The target is 2-C-methyl-D-erythritol 4-phosphate cytidylyltransferase from a Syntrophomonadaceae bacterium.

Target sequence: MDNNLRVVVAAAGSGRRMGSKVKKQYLLLDHKPILSYCIEVLENSPLVEKIIIVAHPQEVEYCKKEIAEKYGYQKVDQVVAGGPERQDSVYEGLKVLGSDTVWAAVQDGARPFLTAELLKNLFEAAVIYGAAIPGIMAGDTLKKIDQEGMVVQTLARSTIAAVQTPQVFDYHKLMSAYERALQDNFHATDDAALYEKYAGPVKVINGDPANIKITHPQDLLWAEAVINARKNHRV

Starting minibinder sequence: DEIDEAIEELKSYLEEFEYMKENGVSKEEAKELFSEFAEAVVEFYEEFGPNLNDEEWEEFSRLVLSAKSIFYEIFEDIYEDEF

A model of the two together, with the target as the first chain:
């Protein structure tokens, strides 16, 4: 199982909701960029052979220098330019993984709290089921509504997951799903949606409530708390 | 039994967070308590996460999400520093 996973890290987002002069993935948490946290876990994983970072087109050289070179990440093979949307950006990364790829993972660069154990569990599940993603319980009651905004159904929480990354897939099936989605002009918010539509079933395993995506300024305060907590437990 | 005890510890933090929300404690005190909670969450996941049954997993997730929601309410004015 060692050295069988290739990873695309999506870091091409242009969001500035964090109120900073730099993009959120380059903001520092405890003296390291948010983006570096997940890459460090991937770099040190015996499962991971190769990492492709997909950066905003104007940030490719910055990311090469300030992330890959500065921290000496040996498994980062390329930093490539993304597209207009996340789906386009991930596709650019998948195209450069190499046609001999067997297992591919897609990781949001704004999720700094990936753990080695979560990655291992996802990979093992993907080998069994073809595709595996992490999920946590939805926080609020969810309603299905019609076009007029009337409630059609209250959804059972036990059957609903709020999904995270990494998302791990059979590479060729995922690539085929992406190519099919382009032909159909089908757009989705995560990689599993493409896979489930065009390739096959997707297994959800237990995620990690601490594995948040940094999207709002308040997330930085929570992230600082998690970082400090993990320092107390690292050897 | 160990999992039940650890879940009760997490619940005690949630009770303290509710008290802080209702009574308006200092942000420094709130950050300290949330840091302690974050440590408890990290320890709980590392020790018990792989072995949780569905009911335990739901309770753990609910506690973390509830605490996070309260944390965001206490620190709601963060946006004021950006405008």

Nothing here is measured in a lab: every structure is computed, and every effect is judged from the predicted interface.

We begin with two swaps in the binder's third helix, F60→H and Y72→L. The starting design has no reliable placement on the target, so neither old residue has known contacts. The pair is predicted to bind worse. The variant is also unplaced, leaving no contacts to explain why.

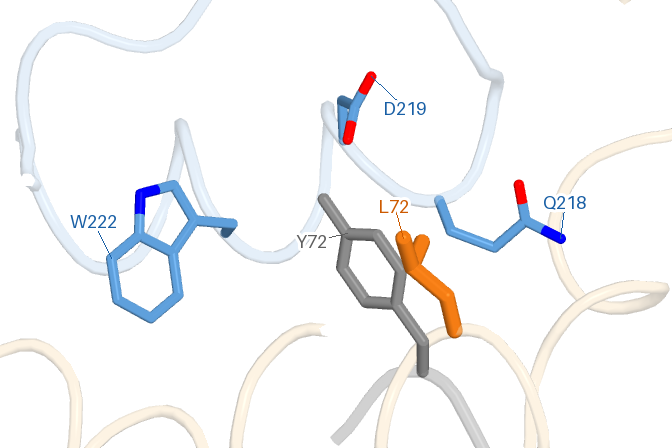
Y72→L beside target Q218, D219 and W222, with the old side chain gray, the new one orange and target residues blue. Dashes in these pictures mark polar contacts in a single prediction; the discussion ignores those that don't recur across predictions.

Again from the start, we try L65→K and Y79→F, both in helix 3 and both without known partners. Predicted binding is weaker. The pose stays uncertain, and we cannot tell which swap is responsible.

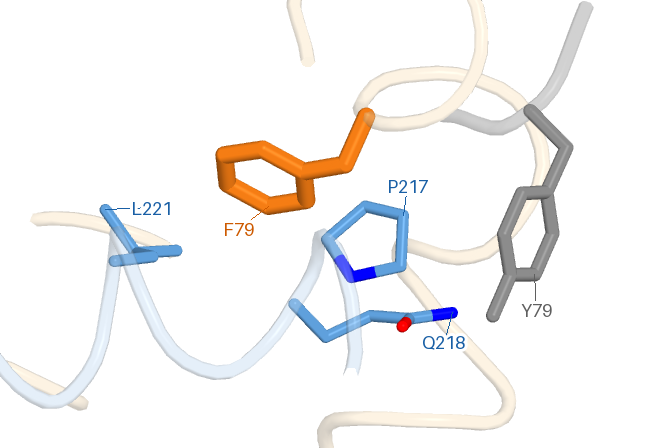
Y79→F near target P217, Q218 and L221, with the old binder laid onto the new pose.

Next comes F60→L alone, trading that aromatic ring for a smaller, branched side chain. This is expected to reduce affinity. There is still no dependable pose, though the result hints that the ring is useful.

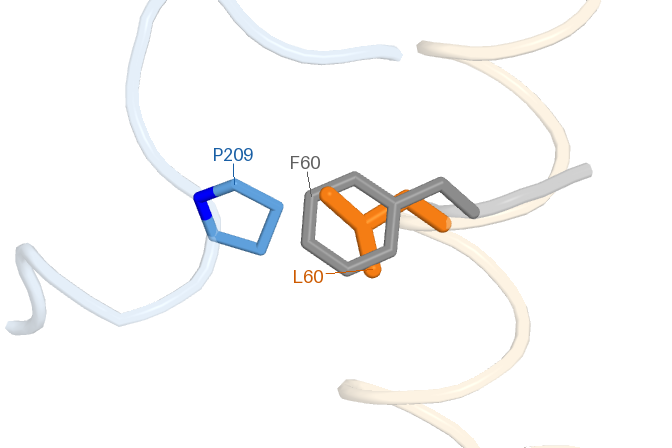
F60→L with target P209.

Over in helix 2, E39→H and E43→R replace two acidic residues whose contacts are unknown. Predicted binding is about the same and the placement is unresolved, so the start remains our working design.

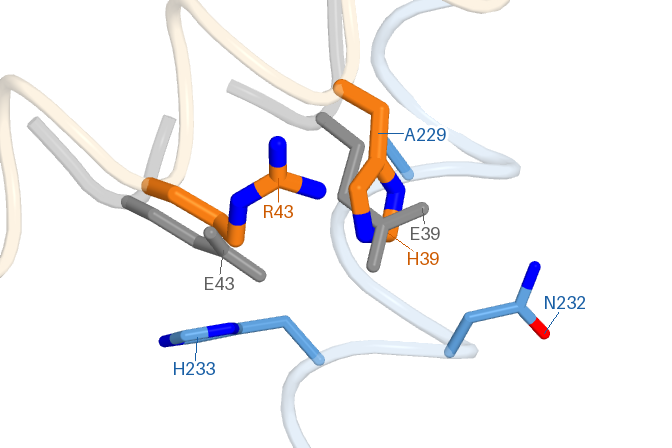
E39→H and E43→R with target A229, N232 and H233.

Now K68→R exchanges one positive side chain for another in helix 3, where the lysine has no established partner. It is predicted to boost binding, and it becomes the working design. A confident pose appears, with R68 hydrogen bonding to the backbone of target P209 and resting against target W222. Arginine's flat guanidinium group can donate hydrogen bonds while lying against a ring, which probably suits this spot better than lysine's small amine.

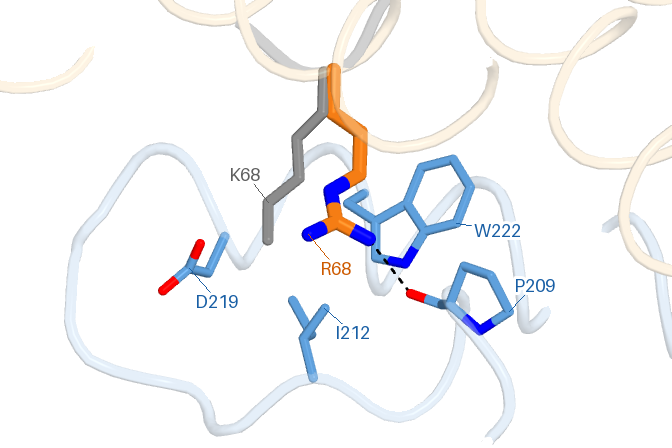
K68→R with target P209, I212, D219 and W222.

The next trial combines F34→Y, R68→W and F83→Y. In helix 2, F34 lies against target W222 and A225; R68 has the contacts we just saw; and the terminal F83 touches target P217 and L220. The variant is expected to be a much weaker binder, and its pose becomes unreliable. Losing the arginine's hydrogen bond is a plausible cause, but so is adding hydroxyls at nonpolar contacts.

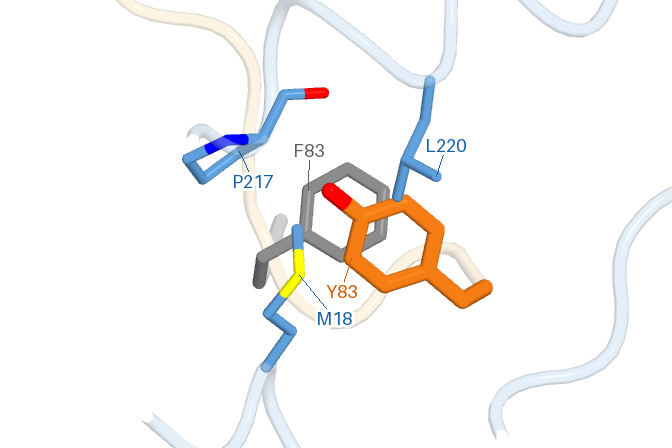
F83→Y near target M18, P217 and L220, with the variant laid onto the earlier design's pose.

Consider G49→S with V64→T. G49, in the loop after helix 2, only grazes target N206, while V64 in helix 3 contacts target P209 and W222. Together they are expected to enhance affinity, and we keep both. S49 hydrogen bonds to target N121 and, through its backbone, to target N206. T64 retains only the P209 contact.

Elsewhere, binder A38 meets target V226, binder Y45 meets target L118, and binder E43 hydrogen bonds to target H233, while binder Y72 loses its bond to target D219. The new polar contacts may help, though neither swap is tested alone.

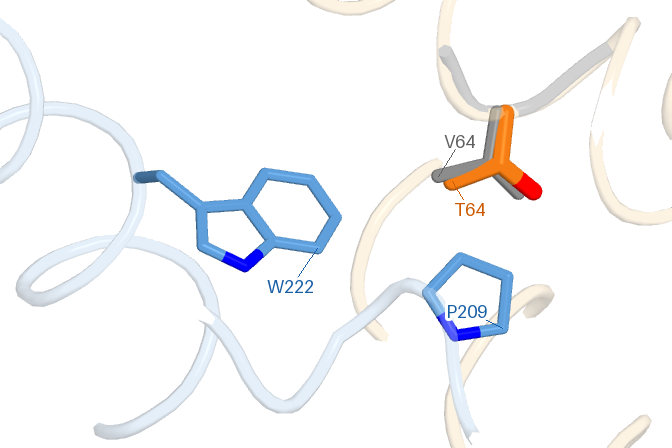
V64→T with target P209 and W222.

Then we have E39→R and P50→I. E39 just brushes target A229, and the loop residue P50 does the same to target E117 and N121. Predicted binding is essentially unchanged, so neither is kept. R39 settles against A229 and I50 hardly reaches N121. Meanwhile, binder S49 loses its backbone bond to target N206, and binder W57 leaves target G135 and I136. Gains and losses may cancel.

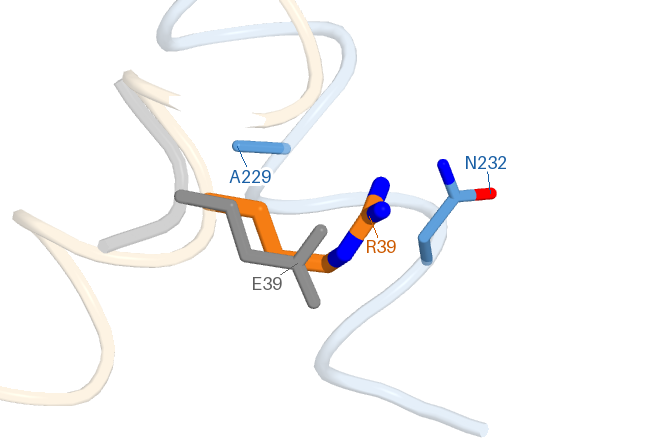
E39→R with target A229 and N232.

In V25→A with E43→D, the loop valine has no consistent target contact, and E43 both touches and hydrogen bonds to target H233. This variant is predicted to bind better, and both swaps go forward. A25 has no steady partner either, D43 keeps both interactions with H233, and binder S61 loses contact with target M137. The contacts do not explain the gain, although a shorter acid might give up less flexibility to make the same bond.

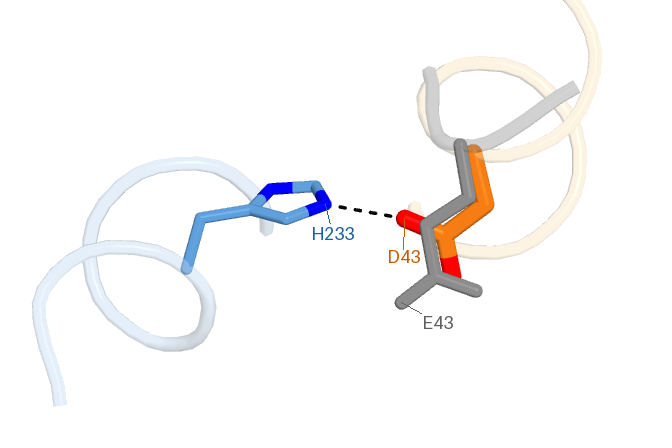
E43→D with target H233.

Next we pair Y45→W with F60→Q. Y45, in helix 2, sits against target L118, G207 and D208 and hydrogen bonds to the backbone of target N206. F60 rests on target P209. The combination is predicted to diminish binding.

W45 keeps the packing but not the bond, and Q60 still touches P209. Among other shifts, binder Y72 leaves target L221 and regains its bond to target D219. Proline packs well against aromatic rings, and every variant lacking F60 has fared worse in prediction, so that loss is a reasonable suspect. The bulkier tryptophan could also contribute.

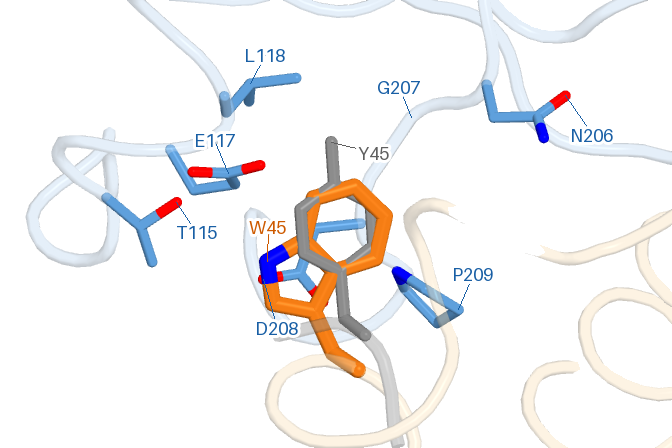
Y45→W with target T115, E117, L118, N206, G207, D208 and P209.

F71→M and Y72→V change neighbors in helix 3. Both old rings contact target L221, and Y72 also contacts target Q218. Predicted binding is far weaker. M71 shifts to target W222 and V72 keeps only Q218, so neither covers L221. Binder F34 also loses target W222 and A225, and binder Y45 loses target L118. A few contacts form elsewhere, but they apparently cannot replace this hydrophobic packing.

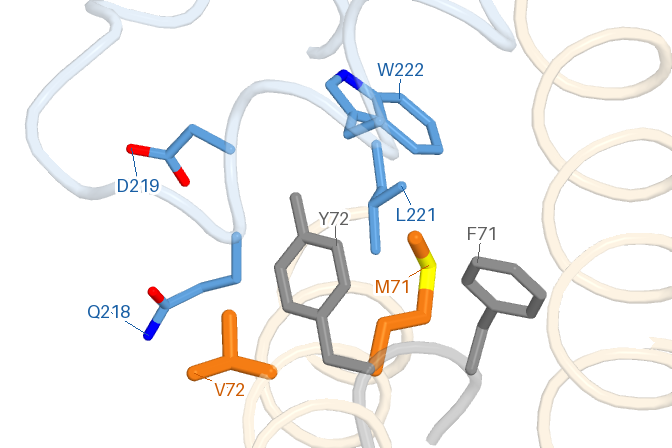
F71→M and Y72→V with target Q218, D219, L221 and W222.

Now take E39→A, Y45→R and F71→Y. E39 skims target A229 and N232, Y45 occupies its site by target L118 and N206 through D208, and F71 leans on target L221. The trio is expected to reduce affinity sharply.

A39 still skims A229, and Y71 stays on L221. R45 forms salt bridges with target E117 and D208 and a hydrogen bond to target T115, but gives up L118, G207 and N206. Binder F83 loses its contacts too. Exposed salt bridges may be poor compensation for a ring against leucine, although the hydroxyl on Y71 could also be costly.

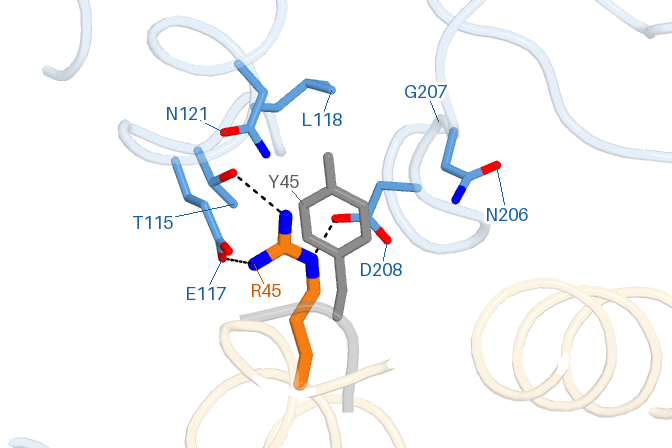
Y45→R with target T115, E117, L118, N121, N206, G207 and D208.

Y45→F on its own removes just the hydroxyl, from a residue that bonds to the backbone of target N206 and packs against target L118, G207 and D208. Predicted binding holds about level, and the tyrosine stays. F45 preserves the packing without the bond, while binder F83 slips off target P217. The ring seems to matter more than its hydroxyl.

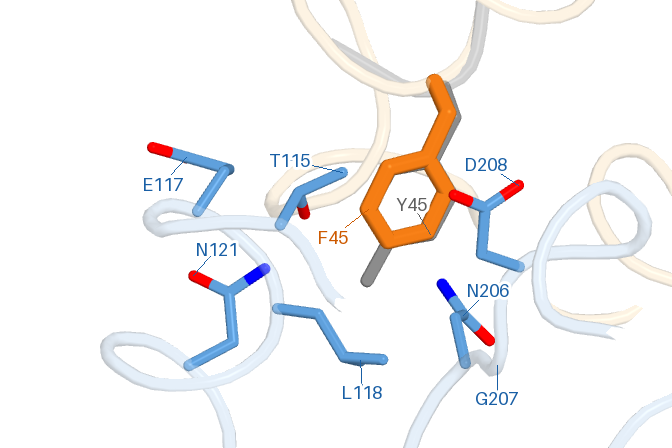
Y45→F with target T115, E117, L118, N121, N206, G207 and D208.

We turn to K11→Q, E46→R and F75→M, one in each helix. K11 and E46 have no steady target partners, and F75 only lightly touches target L221. The result is expected to be a stronger binder, so all three join the working design.

Q11 still makes no steady contact. R46 lies against target E117 and H233, hydrogen bonding to the histidine, and M75 packs against L221. Binder F83 loses target P217 and L220. Replacing a negative charge with a positive one near E117 probably helps, as may methionine's flexibility, but we cannot divide the credit.

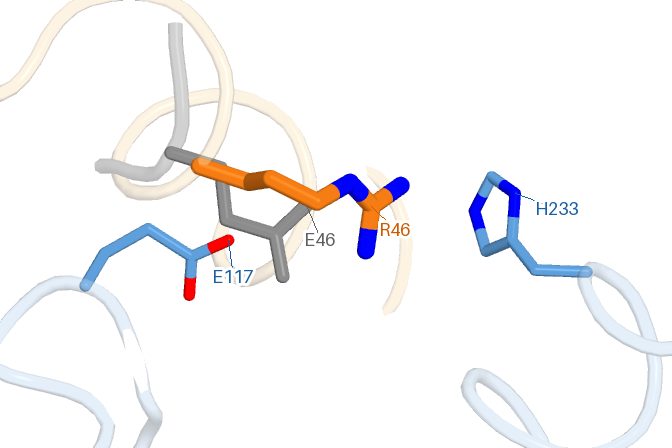
E46→R with target E117 and H233.

We try Y45→F in this background, where the tyrosine now contacts target E117, L118 and D208 and hydrogen bonds to target N121. There is no appreciable change in predicted binding, and Y45 is retained. F45 keeps those three packing partners without the bond, while binder L65 picks up target I136 and binder F83 regains target P217. Again the hydroxyl looks dispensable.

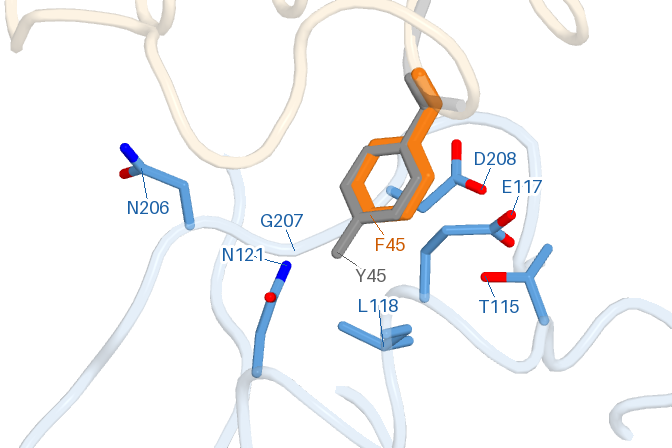
Y45→F alongside target T115, E117, L118, N121, N206, G207 and D208.

The best design overall therefore carries K11→Q, V25→A, E43→D, E46→R, G49→S, V64→T, K68→R and F75→M. It has a confident modelled interface and is predicted to bind far better than the start.

Final sequence: DEIDEAIEELQSYLEEFEYMKENGASKEEAKELFSEFAEAVVDFYREFSPNLNDEEWEEFSRLTLSARSIFYEIMEDIYEDEF

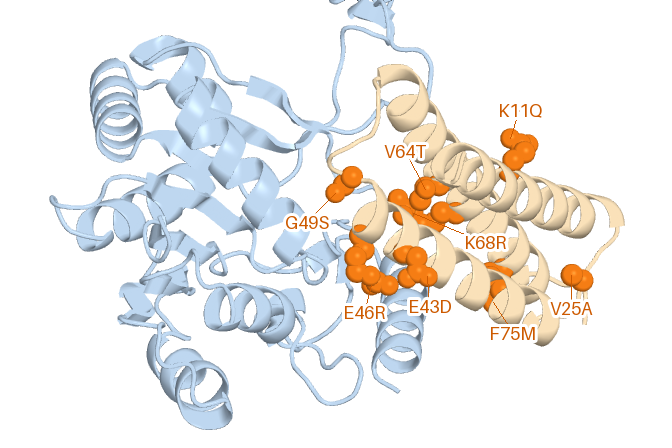
The whole final complex, with the target pale blue, the binder pale orange and side chains that differ from the start as orange spheres.

So what does this target want? The predictions favor nonpolar cover from binder helices 2 and 3: F34, F37, A38 and V41 around target W222, and F71, Y72 and M75 on target L221. At target P209, they favor phenylalanine at binder position 60 and arginine at 68, the only swap that improves predicted binding in a trial of its own. Binder position 45 appears to need a six-membered ring against target L118, with tyrosine and phenylalanine about equal.

Around that core, the favored design places polar side chains: binder D43 and R46 at target H233, binder S49 at target N121, and binder W57 hydrogen bonding to target N206. Binder position 39 seems tolerant.

The predictions argue against shrinking the binder's rings at 60, 71 and 72, putting tryptophan at 68, or putting tryptophan or arginine at 45, though most of those warnings come from combined swaps. Above all, they suggest that new polar contacts are a poor trade for established hydrophobic packing here.